Biochemist: The target is a DUF3785 domain-containing protein from Desulfuribacillus: MEQYTFSYDGKELVLHEGNCIEFYNDEEQPVEGLSLPQILQLLKEYPDVTFDLEYYNGACPSCLAGKEEKAKVFKFLAYNFSVYTLERQYVISSISKDKDATFSQMLKHGKVDNSYSVSVVVCPSCGDYSIEILECEV

The starting binder is this nanobody: EVQLVESGGGLVQPGGSLRLSCAASGYTVSDRANGWYRQAPGKGREFVAAILIGGDTYYADSVKGRFTISRDNSKNTVYLQMNSLRAEDTAVYYCAATPSDSLFRKYWGQGTQVTVSS

A model of the two together, with the target as the first chain:
Amino acid sequence: MEQYTFSYDGKELVLHEGNCIEFYNDEEQPVEGLSLPQILQLLKEYPDVTFDLEYYNGACPSCLAGKEEKAKVFKFLAYNFSVYTLERQYVISSISKDKDATFSQMLKHGKVDNSYSVSVVVCPSCGDYSIEILECEV
Amino acid sequence: EVQLVESGGGLVQPGGSLRLSCAASGYTVSDRANGWYRQAPGKGREFVAAILIGGDTYYADSVKGRFTISRDNSKNTVYLQMNSLRAEDTAVYYCAATPSDSLFRKYWGQGTQVTVSS
Repeated sequence: MEQYTFSYDGKELVLHEGNCIEFYNDEEQPVEGLSLPQILQLLKEYPDVTFDLEYYNGACPSCLAGKEEKAKVFKFLAYNFSVYTLERQYVISSISKDKDATFSQMLKHGKVDNSYSVSVVVCPSCGDYSIEILECEV
Repeated sequence: EVQLVESGGGLVQPGGSLRLSCAASGYTVSDRANGWYRQAPGKGREFVAAILIGGDTYYADSVKGRFTISRDNSKNTVYLQMNSLRAEDTAVYYCAATPSDSLFRKYWGQGTQVTVSS
């Protein structure tokens, strides 16, 4: 079972398959060969994963933290990276341990033909999270 | 269909200014949270600024006081005014929007290059 653990504000947060509340793979151009366990493995292996605050209009759908207090802004932890594909098949990510070429170099040499944004958004209150994979038009 | 098109990037000297534009179609910019992100070579894409539905703005610590996000509803466009630019601001800048019915799903533009060098 793959999991990724990090600390925020003195609290340990654990991402695992059981607390991913939304996994969105681009409906028009879905990436093949990239799974949630693989994404968790990438986060675990990359030494420079740093979640930053992002600000949203809605509460966490799981715990609703801040909603009863009628908060006007909801804070979430977010990390974004890229994955590269060939004929929608996952090849490598921008944070892969073995990446040794830029997207442009791989594109020029025909090793990849597209890129996708992967957004990881975590509720700092309950640790539930979402993954969103969307095509980034080049 | 939602589309975002960034423009306004370029080469600028340290201390200089640029204004990025994000022309949106397929939705009204005042109906969603919109943001700017950036990605430098070898790094992950990082948050820069957001403007929420109610108009409140938020910034990454590294850009506070130097960058301003805004929108012009009549042009359906989101802007990023970048002042006092530094070499570490060099990156591809991406515009993003979230759907009004999902906090986590984002629409991305294709990016515009900003290069800050002497």

Where does it sit?

Structural biologist: Against the target's strands and adjoining loops. CDR2 meets target Tyr55, Asn57 and Val73, while CDR3 reaches a hydrophobic patch around target Phe76 and the acidic Glu54 and Glu132. Numbering is sequential along each chain, without an antibody scheme. All structures and binding effects here are computed and would need experimental confirmation.

Biochemist: Binder Arg105, in CDR3, hydrogen-bonds to target Tyr24 and rests against it and Glu132. Gain, loss or no change from R105W?

Structural biologist: A large predicted loss, with no reliable placement of the binder. A bulky, uncharged indole probably suits this partly acidic spot poorly.

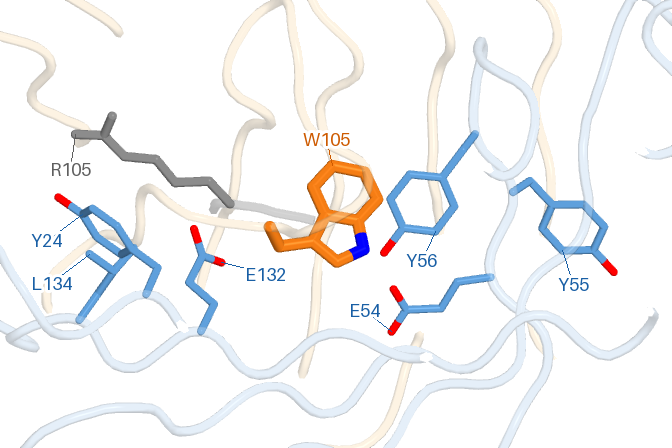
R105W overlaid on the earlier pose near target Tyr24 and Glu132, with the old side chain gray, the new orange and target residues blue. The close-ups each come from a single predicted structure, whose polar contacts are dashed; a bond that most other predictions lack is treated as absent in the text.

Biochemist: CDR3's Leu103 lies against target Tyr56, Gly58 and Phe76. Tell me plainly whether L103I helps or harms binding.

Structural biologist: It is predicted to help, and becomes the running best. Isoleucine keeps those partners and adds target Pro61, so its branching may fit this patch better.

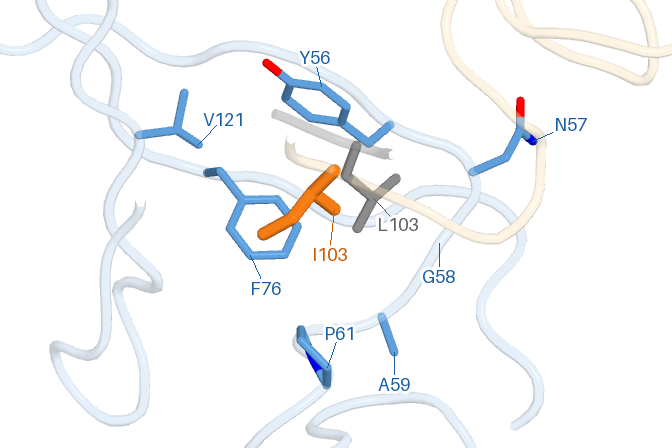
L103I among target Tyr56, Gly58, Pro61 and Phe76.

Biochemist: In CDR3, Pro99 has no lasting target contact, and Arg105 now only grazes target Tyr24 and Glu132. Is P99S with R105K worth synthesizing for tighter binding?

Structural biologist: Likely so: predicted binding improves, and both carry forward. Lys105 keeps the positive charge and leans on target Tyr24, while Ser99 finds no partner. Binder Lys106 loses its salt bridge to target Glu54, so the contacts don't readily explain the gain.

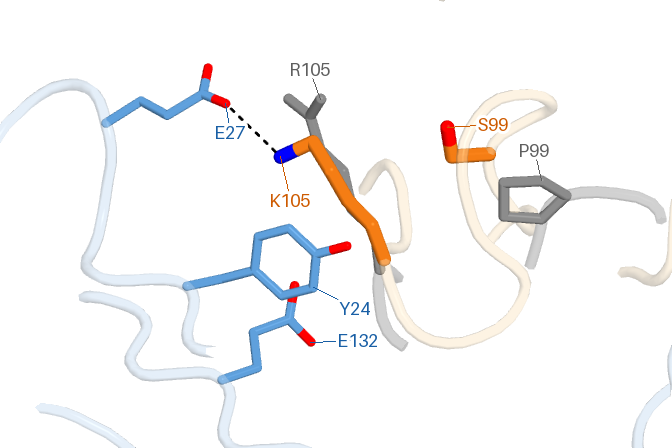
R105K and P99S, with target Tyr24, Glu27 and Glu132.

Biochemist: In CDR2, Leu52 touches target Tyr56, Asn57 and Val73, and Asp56 brushes target Lys72. Does L52V with D56E compromise binding relative to the running best?

Structural biologist: Yes, severely in the prediction, which settles on no convincing complex. Valine may be too short to reach leucine's partners, though either replacement could be responsible.

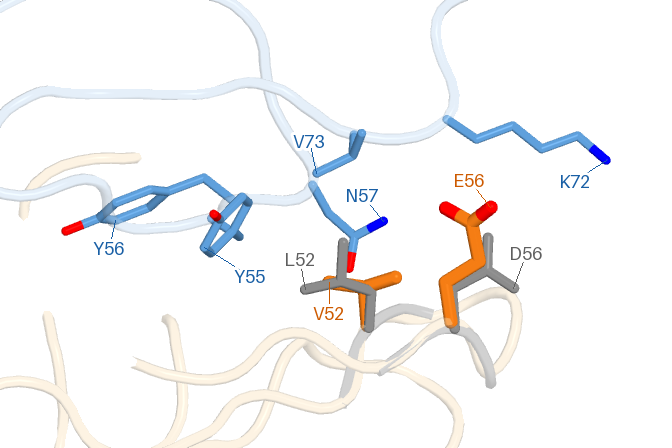
L52V and D56E overlaid on the earlier pose near target Tyr56, Lys72 and Val73.

Biochemist: CDR2's Ile53 contacts target Asn57 through packing and a backbone hydrogen bond. Gain, loss or no change from I53M?

Structural biologist: A large computed loss. Methionine retains both interactions, so the contacts leave this unexplained.

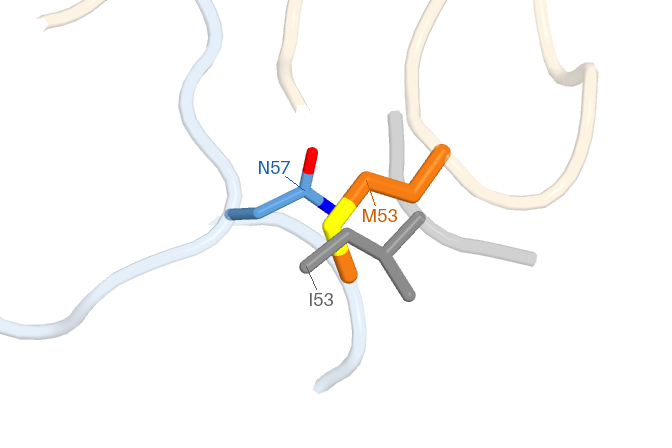
I53M beside target Asn57.

Biochemist: CDR3's Thr98 has no regular partner, while Ile103 touches target Tyr56, Gly58 and Phe76. Does T98R with I103L help or harm?

Structural biologist: It helps predicted binding, giving a new running best. Arg98 hydrogen-bonds to the backbone of target Tyr55 and lies against Tyr56, while Leu103 keeps isoleucine's partners. The pose also shifts, pairing the backbones of framework Arg45 and target Asn80. Arginine's reach may contribute, but its effect isn't isolated.

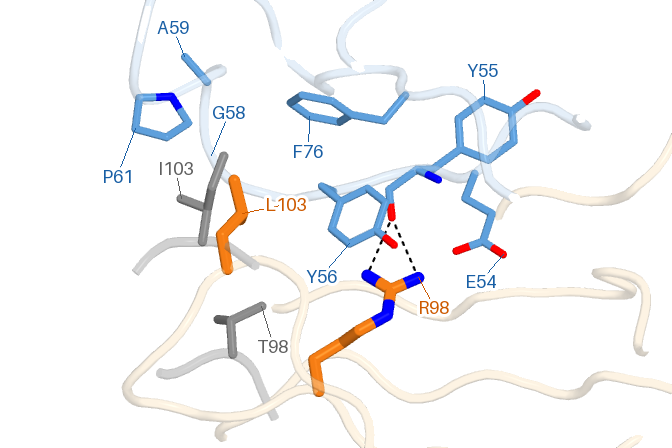
T98R and I103L near target Tyr55, Tyr56 and Phe76.

Biochemist: CDR1's Ala33 just brushes target Asn57. Is A33L worth making for tighter binding?

Structural biologist: No, it is expected to bind far worse, and no dependable pose emerges. There may be too little room for leucine.

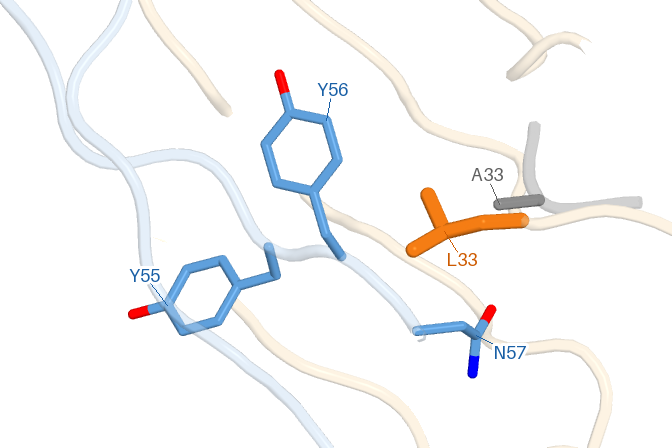
A33L near target Tyr55, Tyr56 and Asn57.

Biochemist: CDR3's Phe104 nestles among target Tyr56, Pro61, Phe76, Val121 and Ser130. Does F104Y compromise binding?

Structural biologist: Yes, the predicted loss is large. The ring keeps all those partners except Tyr56. This largely hydrophobic pocket probably accommodates the added hydroxyl poorly, since burying one without a hydrogen bond is costly.

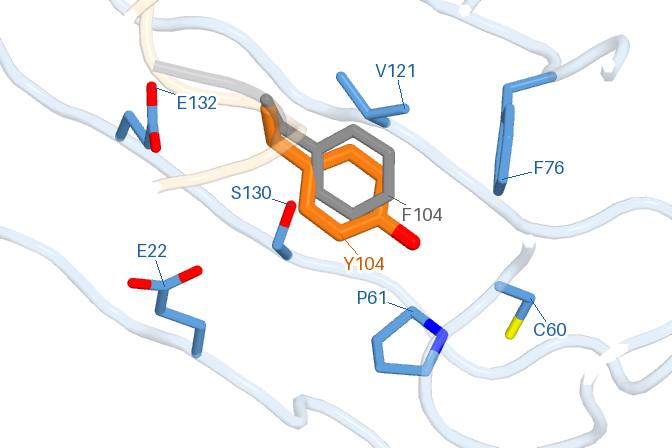
F104Y among target Pro61, Phe76, Val121 and Ser130.

Biochemist: Binder Ile53 contacts target Asn57, and CDR3's Ser102 grazes target Glu22 and Glu132. Binder Lys105 hydrogen-bonds to target Tyr24 and touches Glu132 and Leu134. Gain, loss or no change from I53D, S102R and K105R together?

Structural biologist: A predicted gain, and all three are kept. Asp53 hydrogen-bonds to target Asn57, while Arg102 and Arg105 form salt bridges with target Glu22 and Glu132, respectively. Complementing those acids plausibly helps, though no single replacement can take the credit.

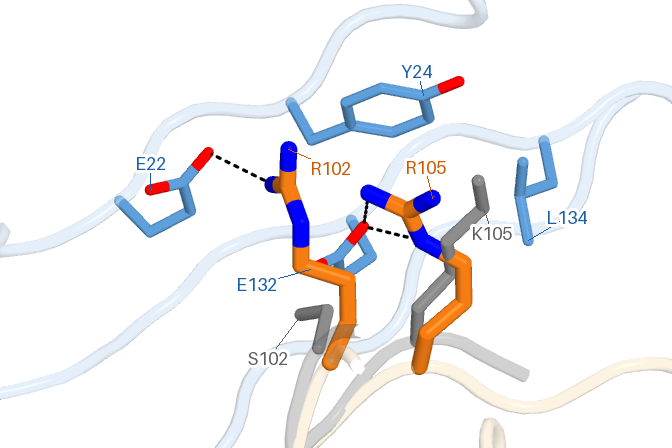
K105R and S102R near target Glu22, Tyr24 and Glu132.

Biochemist: Binder Asp53 now bonds to target Asn57, and Arg105 pairs with target Glu132. Tell me whether D53E with R105D helps or harms.

Structural biologist: It harms modelled binding. Glu53 touches target Asn57 without the hydrogen bond, and Asp105 puts a negative charge beside target Glu132. Trading attraction for repulsion is a likely contributor.

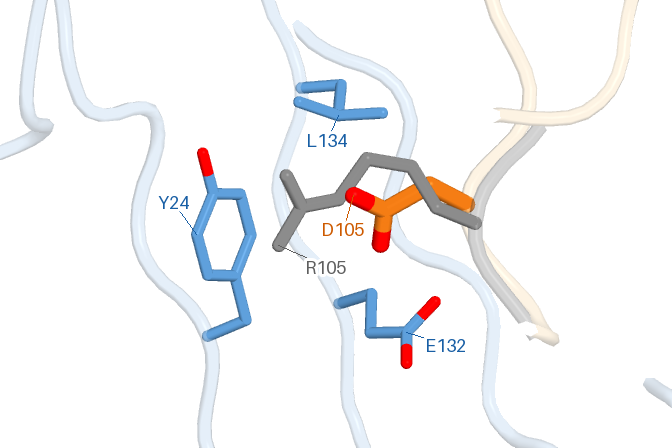
R105D beside target Tyr24, Glu132 and Leu134.

Biochemist: Binder Asp53 has its bond to target Asn57, and Arg98 engages target Tyr55 and Tyr56. Is the candidate with D53I and R98T worth synthesizing for tighter binding?

Structural biologist: Probably not; predicted binding looks unchanged, so the running best stands. Thr98 loses arginine's contacts, while Ile53 regains packing and a backbone hydrogen bond with target Asn57. Either the effects offset each other or neither matters much here.

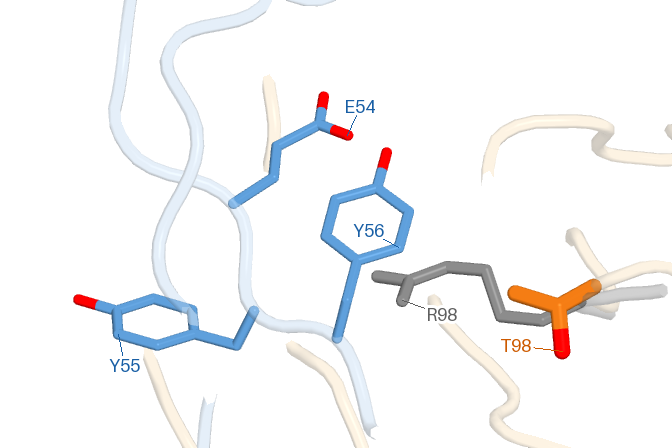
R98T near target Glu54, Tyr55 and Tyr56.

Biochemist: In CDR3, Leu103 meets target Tyr56 and Gly58, and Tyr107 rests on target Leu134. Does L103M with Y107F compromise binding?

Structural biologist: No, it roughly matches the running best in the prediction, and isn't adopted. Met103 adds target Phe76, while Phe107 loses its hold on target Leu134, perhaps an even trade.

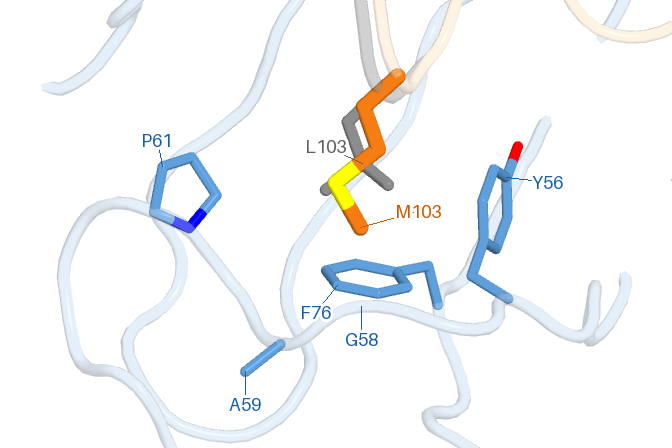
L103M among target Tyr56, Gly58 and Phe76.

Biochemist: With binder Asp53 on target Asn57, and Leu103 on target Tyr56 and Gly58, is D53N plus L103K a gain, a loss or no change?

Structural biologist: A large predicted loss. Asn53 keeps contact but drops the hydrogen bond, and Lys103 exchanges leucine's packing for a bond to the backbone of target Ala59. A charge probably suits that hydrophobic patch badly, although both replacements may contribute.

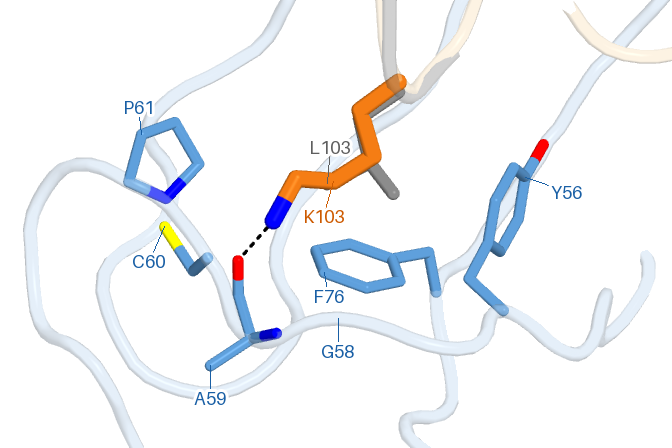
L103K near target Tyr56, Gly58 and Ala59.

Biochemist: CDR2's Tyr59 skims target Tyr55, and binder Arg102 pairs with target Glu22. Does Y59W with R102A help or harm?

Structural biologist: Neither, really, by the prediction, so the running best stays. Trp59 remains peripheral and Ala102 has no stable contact, suggesting that the salt bridge is dispensable, perhaps because water competes for it.

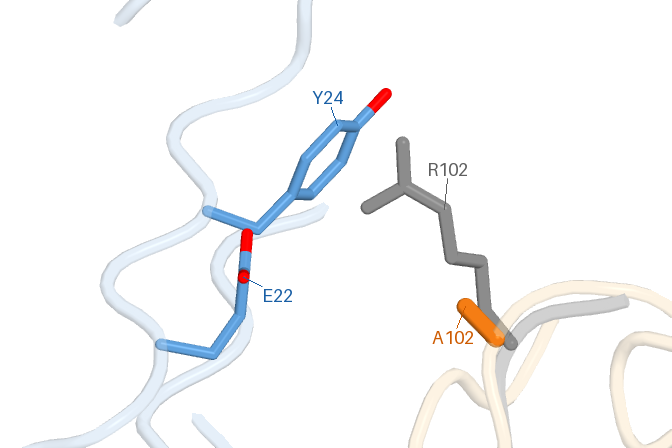
R102A near target Glu22 and Tyr24.

Biochemist: CDR2's Tyr58 lies on target Tyr55 and Val73, binder Leu103 on target Tyr56 and Gly58, and binder Phe104 in its pocket. Is a candidate with Y58R, L103V and F104Y worth making?

Structural biologist: No, predicted binding is far worse, with no trustworthy pose. F104Y is damaging alone and could account for this, so the other replacements are hard to judge.

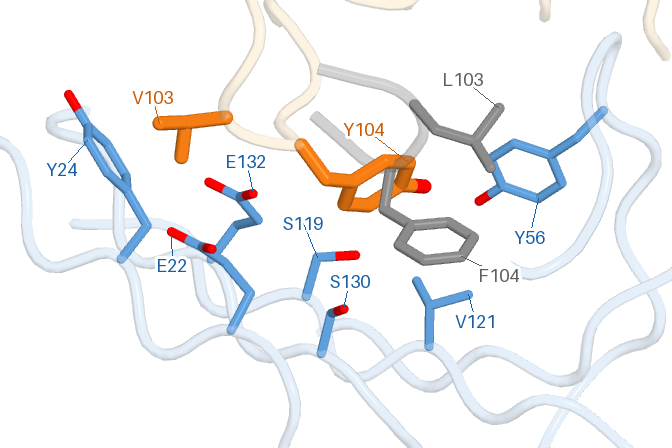
F104Y and L103V overlaid on the earlier pose near target Tyr56, Val121 and Ser130.

Biochemist: Binder Leu52 touches target Val73, binder Tyr58 touches target Tyr55 and Val73, and binder Arg102 pairs with target Glu22. Do L52V, Y58N and R102L together compromise binding?

Structural biologist: Yes, heavily in the prediction, and the binder's placement becomes uncertain. Since an earlier candidate tolerates losing Arg102, shrinking the CDR2 side chains seems the likelier cause, though leucine at 102 could carry its own penalty.

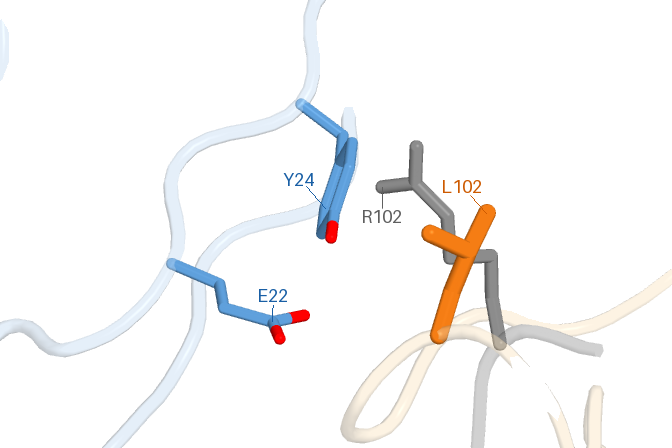
R102L near target Glu22 and Tyr24.

Biochemist: Binder Arg98 engages target Tyr55 and Tyr56, and Leu103 meets target Tyr56 and Gly58. Gain, loss or no change from R98S with L103F?

Structural biologist: A large computed loss, without a credible bound arrangement. Because an earlier candidate manages without Arg98, I suspect the rigid ring crowds position 103, but serine's effect isn't separated.

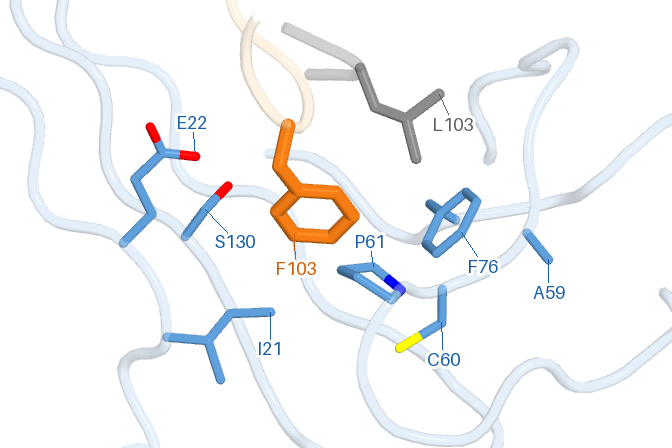
L103F near target Ala59, Pro61 and Phe76.

Biochemist: Which design comes out best overall?

Structural biologist: The one carrying I53D, T98R, P99S and S102R, with Leu103 and Arg105 back as they began. It is predicted to bind far better than the start, with a confidently modelled interface: EVQLVESGGGLVQPGGSLRLSCAASGYTVSDRANGWYRQAPGKGREFVAAILDGGDTYYADSVKGRFTISRDNSKNTVYLQMNSLRAEDTAVYYCAARSSDRLFRKYWGQGTQVTVSS

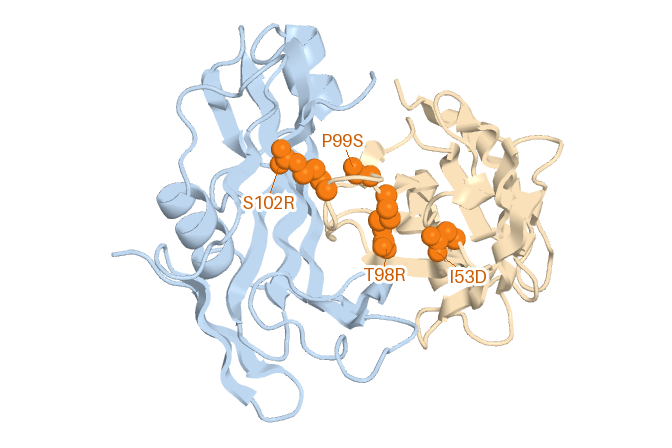
The whole final complex, with the target pale blue, the binder pale orange and side chains differing from the start as orange spheres.

Biochemist: So what does this target want from a binder?

Structural biologist: The predictions favor a hydrophobic CDR3 core flanked by positive charge. Binder Phe104 fills the pocket around target Pro61, Phe76 and Val121, beside leucine, isoleucine or possibly methionine at 103. Position 105 suits arginine or lysine near target Tyr24 and Glu132, and binder Lys106 pairs with target Glu54. The arginines at 98 and 102 add contacts but appear replaceable.

In CDR2, they favor keeping Leu52 and Tyr58 against target Val73, with aspartate or isoleucine at 53 facing target Asn57. Framework Tyr37, Arg45, Phe47 and Trp108 also line the interface, though no candidate varies them.

The clearest things to avoid in the binder are tyrosine at 104, tryptophan at 105, leucine at 33 and methionine at 53. Less certainly, because they come combined with other replacements, the predictions also disfavor an acid at 105, lysine or phenylalanine at 103, and smaller side chains at 52 and 58.